Client: The target is flagellar assembly factor FliW from Syntrophus aciditrophicus.

Target sequence: MKISTTRFGMIEISESDIILMRRGILGFEESKKYALLYQDVKNPFLWFQSLDDGATAFVVIDPFLLQPYYQPELNDDTLEKLEIDNPEDVALMVIVSIRSNPVLLTANLRAPIVINAAKKKACQVVLEDSRFPIRYDILKNREFLLGGHCYEISATAP

Starting nanobody: QVQLVESGGGMVQPGGSLRLSCAASGFTFSRSPMSWVRRAPGKGPEWVSDIAYILGKTYYADSVKGRFTISRDNAKNTLYLQMNSLKPEDTALYYCVKTSLGIDGGYDSWGQGTQVTVSS

Consultant: All structures and binding effects here are computed predictions, not laboratory measurements.

Client: The first round is P33I/Y59V. The binder's P33, in CDR1, rests against target V41, and its Y59, in CDR2, against target Y38 and V41.

Consultant: Predicted affinity decreases, so the starting design remains the baseline. No reliable pose emerges, and neither swap can be blamed alone.

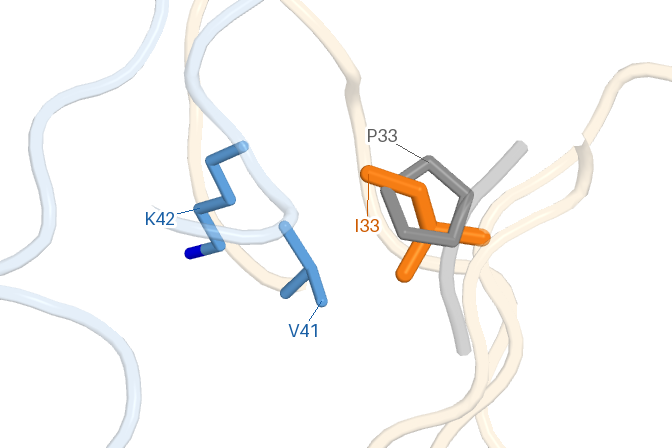
P33I near target V41 and K42, with the old side chain gray, the new one orange and target residues blue. These views use one predicted model apiece and draw its polar contacts as dashes; the description keeps to bonds found in a majority of the models.

Client: What about D104F/G106Y in CDR3? D104 has no steady partner, and G106 only grazes target K42.

Consultant: Predicted affinity is about unchanged, and the baseline stays. In a shifted pose, F104 meets target L146, while Y106 hydrogen-bonds to the backbone of target H149, C150 and E152. Reaching this C-terminal stretch apparently brings no net gain.

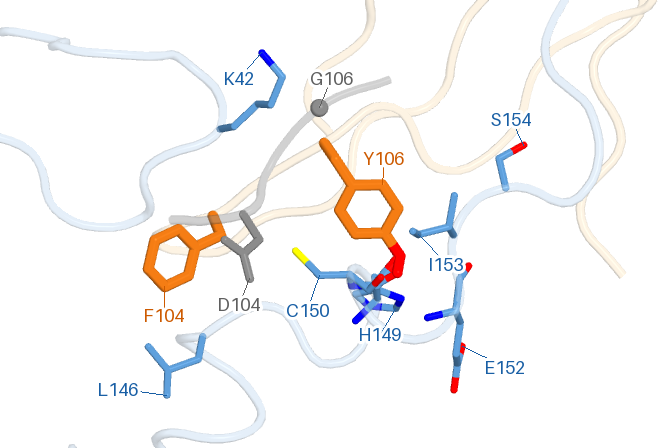
D104F/G106Y with target K42, L146, H149, C150 and E152.

Client: P33I/L55W changes the proline beside target V41 and a CDR2 leucine nestled against target I19, L36 and A117.

Consultant: This is a poorer predicted binder and is dropped. Its placement is too uncertain to show why.

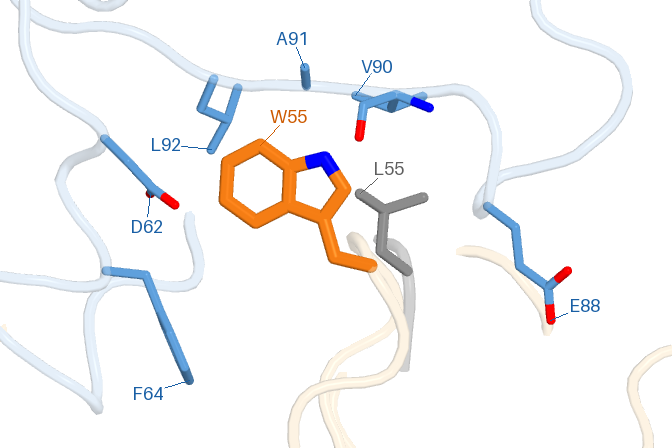
L55W, with the old binder laid onto the new pose, near target D62, F64 and V90.

Client: And L55W alone, at that same hydrophobic patch?

Consultant: It is expected to hurt, so leucine stays. There is no dependable pose, but tryptophan may be too bulky for the patch.

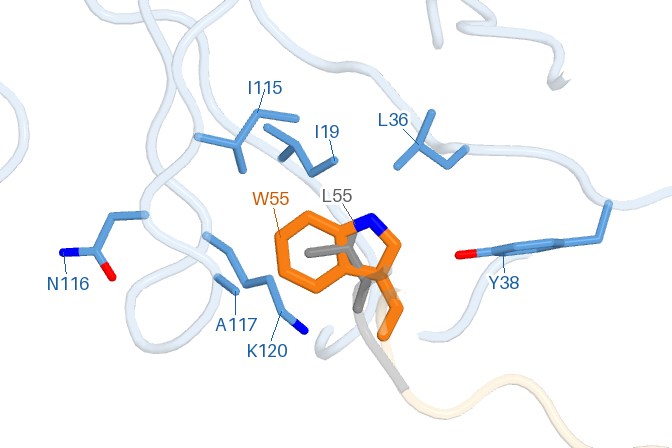
L55W with target I19, L36, Y38 and A117.

Client: T99A changes a CDR3 threonine with no stable target contact.

Consultant: Predicted affinity hardly moves, and the swap is not kept. The pose is uncertain, so contacts offer no explanation.

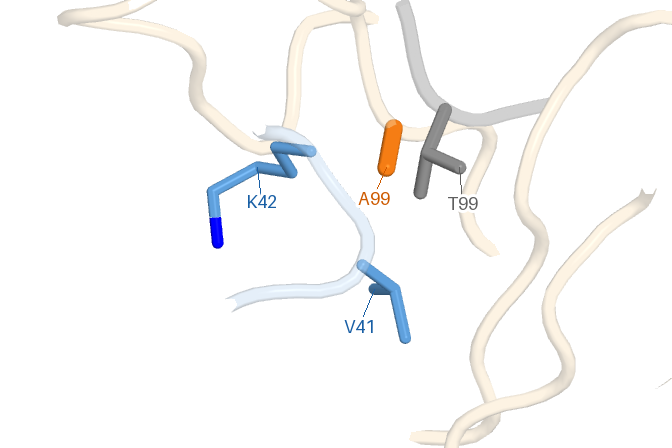
T99A with target V41 and K42.

Client: L55G/S100D removes the leucine from target I19, L36 and A117, and replaces a CDR3 serine that brushes target K42.

Consultant: It is expected to make little difference, so the baseline holds. The binder sits differently, with G55 forming backbone hydrogen bonds to target P87 and V90, and D100 just reaching target Q71. That says little about whether the original pose can spare L55.

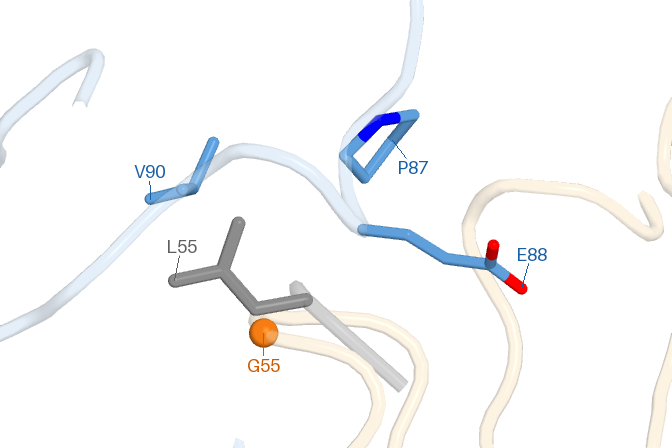
L55G, with the old binder laid onto the new pose, near target P87, E88 and V90.

Client: How about Y53R/D104F? Y53, in CDR2, hydrogen-bonds to target D62, while D104 is unengaged.

Consultant: The pair is expected to reduce affinity and is set aside. No trustworthy pose results. Losing the tyrosine's hydrogen bond could matter, but that swap is not isolated.

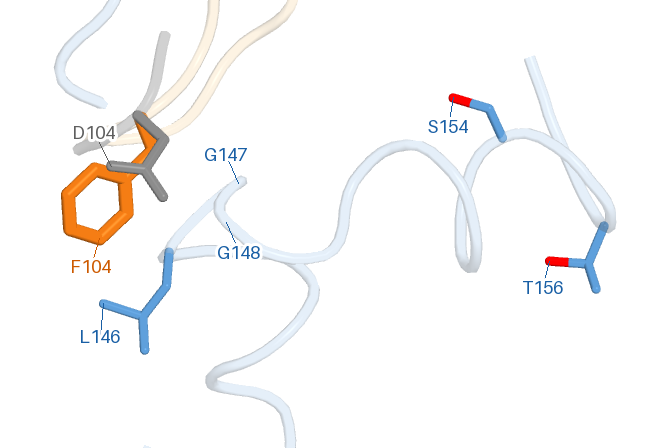
D104F with target L146, G147, G148, S154 and T156.

Client: Next is T99I/S100D in CDR3. T99 lacks a steady contact, and S100 lightly touches target K42.

Consultant: Predicted affinity increases greatly, making this the new baseline. The pose shifts, and I99 lies against target V41 and K42, while D100 only skims K42. Binder D108 gains a salt bridge to that lysine, although G102 loses its backbone hydrogen bond to it and P33 loosens from target V41. Isoleucine plausibly suits the valine and the lysine's hydrocarbon stem, but the gain belongs to the pair.

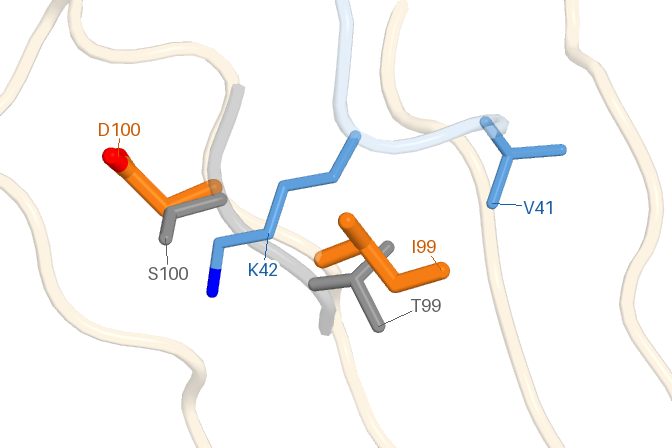
T99I/S100D with target V41 and K42.

Client: What does P33V/T58K do from there? P33 now just grazes target V41, and T58, in CDR2, has no lasting contact.

Consultant: It gives a poorer predicted binder and is discarded. V33 settles against target V41, and binder G102 gains a backbone hydrogen bond to target F144. However, binder Y59 and L101 lose their packing with target V41 and L65, respectively, which may outweigh those gains.

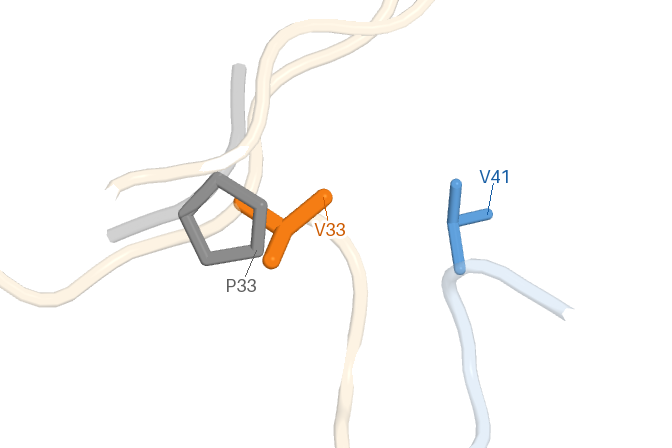
P33V with target V41.

Client: Consider G106Y/D108E in CDR3. G106 has no steady partner, and D108 forms the salt bridge with target K42.

Consultant: This is expected to enhance affinity and becomes the baseline. Y106 leans on target K42, and E108 keeps the bridge. Binder I103 also gains contact with target L66 and I138, and binder D104 forms a salt bridge with target R142. Together, the ring and the longer acid may seat the whole loop better.

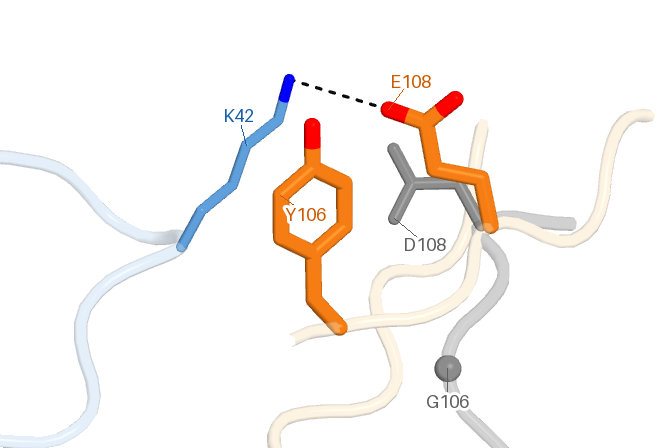
G106Y/D108E with target K42.

Client: In CDR2, what about A52G/G56N? A52 sits against target Y38, and G56 makes no consistent contact.

Consultant: Predicted affinity decreases slightly, leaving the baseline in place. G52 scarcely reaches target Y38 and V41, and N56 finds no partner. Binder I54 loses a hydrogen bond to target Y38 while binder Y59 gains one. Such compensation may soften the loss of alanine's methyl group.

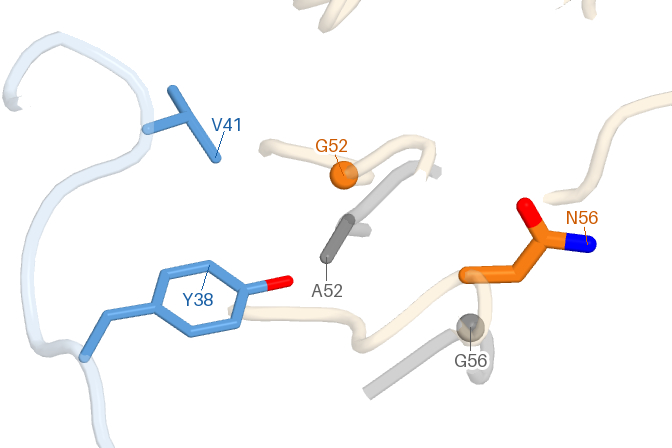
A52G/G56N with target Y38 and V41.

Client: D100N neutralizes a CDR3 residue that currently has no stable target contact.

Consultant: It is expected to help slightly and is carried forward. N100 merely brushes target L146, so the contacts do not really explain the gain.

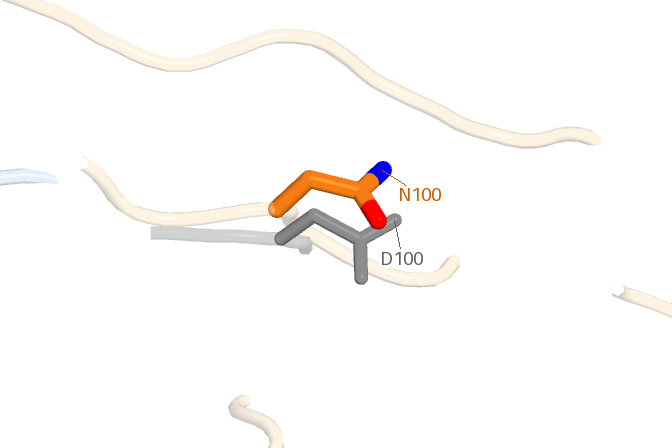
D100N, with no target residue close enough to draw.

Client: N100S/Y106G restores two starting residues. N100 skims target L146, and Y106 lies against target K42.

Consultant: The result is a far poorer predicted binder, so both swaps are rejected. S100 and G106 make only glancing contacts. The pose shifts, bringing binder R31 to target H149, while binder L101 leaves target P44 and binder I103 leaves target F45 and L66. The tyrosine may brace CDR3, though position 100 changes too.

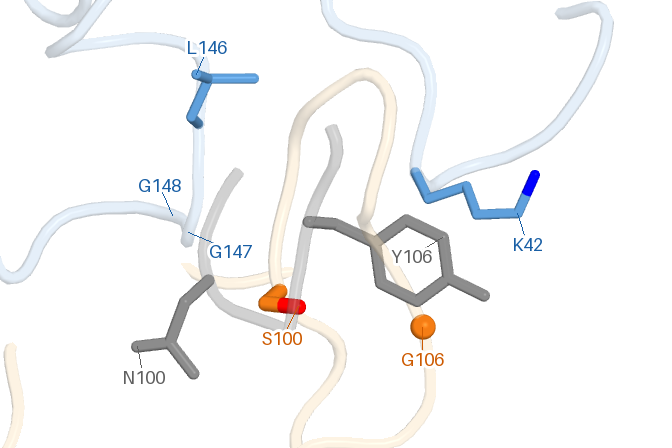
N100S/Y106G with target K42, L146, G147 and G148.

Client: Y106E/E108Y exchanges the ring resting on target K42 and the acid paired with it.

Consultant: Predicted affinity decreases sharply, and the baseline stands. No convincing pose is found. Since the composition is unchanged, the placement of ring and charge probably matters.

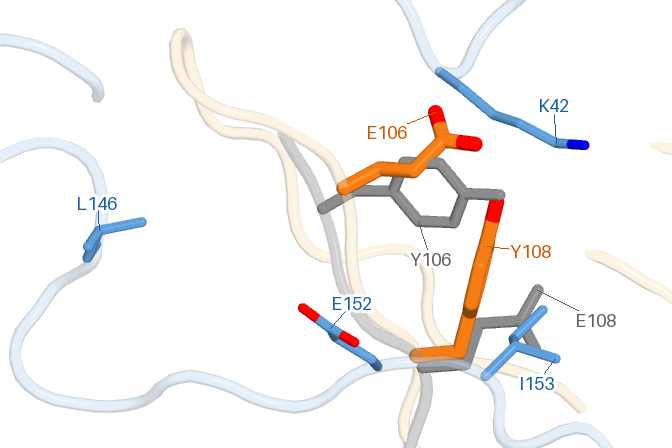
Y106E/E108Y with target K42, L146, E152 and I153.

Client: And I99T/D104F? I99 contacts target K42, and D104 has its salt bridge to target R142.

Consultant: This is expected to hurt greatly and is not adopted. The pose is unreliable, but losing a hydrophobic contact and a charge pair together is a plausible cause.

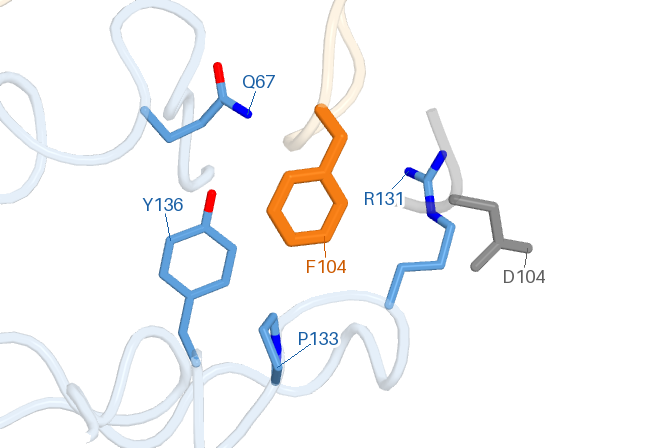
D104F, with the old binder laid onto the new pose, near target Q67, R131, P133 and Y136.

Client: Which design comes out best?

Consultant: The one carrying T99I/S100N/G106Y/D108E. It is a far better predicted binder than the start, with moderate confidence in its modelled interface.

Final sequence: QVQLVESGGGMVQPGGSLRLSCAASGFTFSRSPMSWVRRAPGKGPEWVSDIAYILGKTYYADSVKGRFTISRDNAKNTLYLQMNSLKPEDTALYYCVKINLGIDGYYESWGQGTQVTVSS

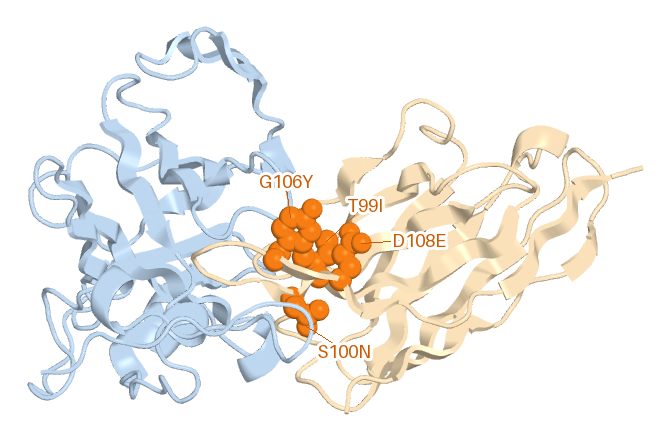
The whole final complex, with the target pale blue, the binder pale orange and side chains that differ from the start as orange spheres.

Client: So what does this target want from a binder?

Consultant: The predictions favor a CDR3 that surrounds target K42 with an aliphatic side chain at 99, an aromatic at 106 and an acid at 108, although all three arrive in paired swaps. Hydrophobic L101 meets target K42 and P44, I103 covers target F45, L66 and I138, and acidic D104 pairs with target R142. At 100, asparagine is slightly preferred to aspartate.

The other loops keep their starting residues. Binder I54 and L55 supply aliphatic contacts around target L36, while P33, A52 and Y59 cover target Y38 and V41. Binder Y53 hydrogen-bonds to target D62, and binder K57 offers a positive charge to target D17.

The predictions disfavor tryptophan at 55 and exchanging the residues at 106 and 108. Paired swaps that replace P33 or Y53, or strip CDR3 of its contacts with target K42 and R142, are also expected to reduce affinity.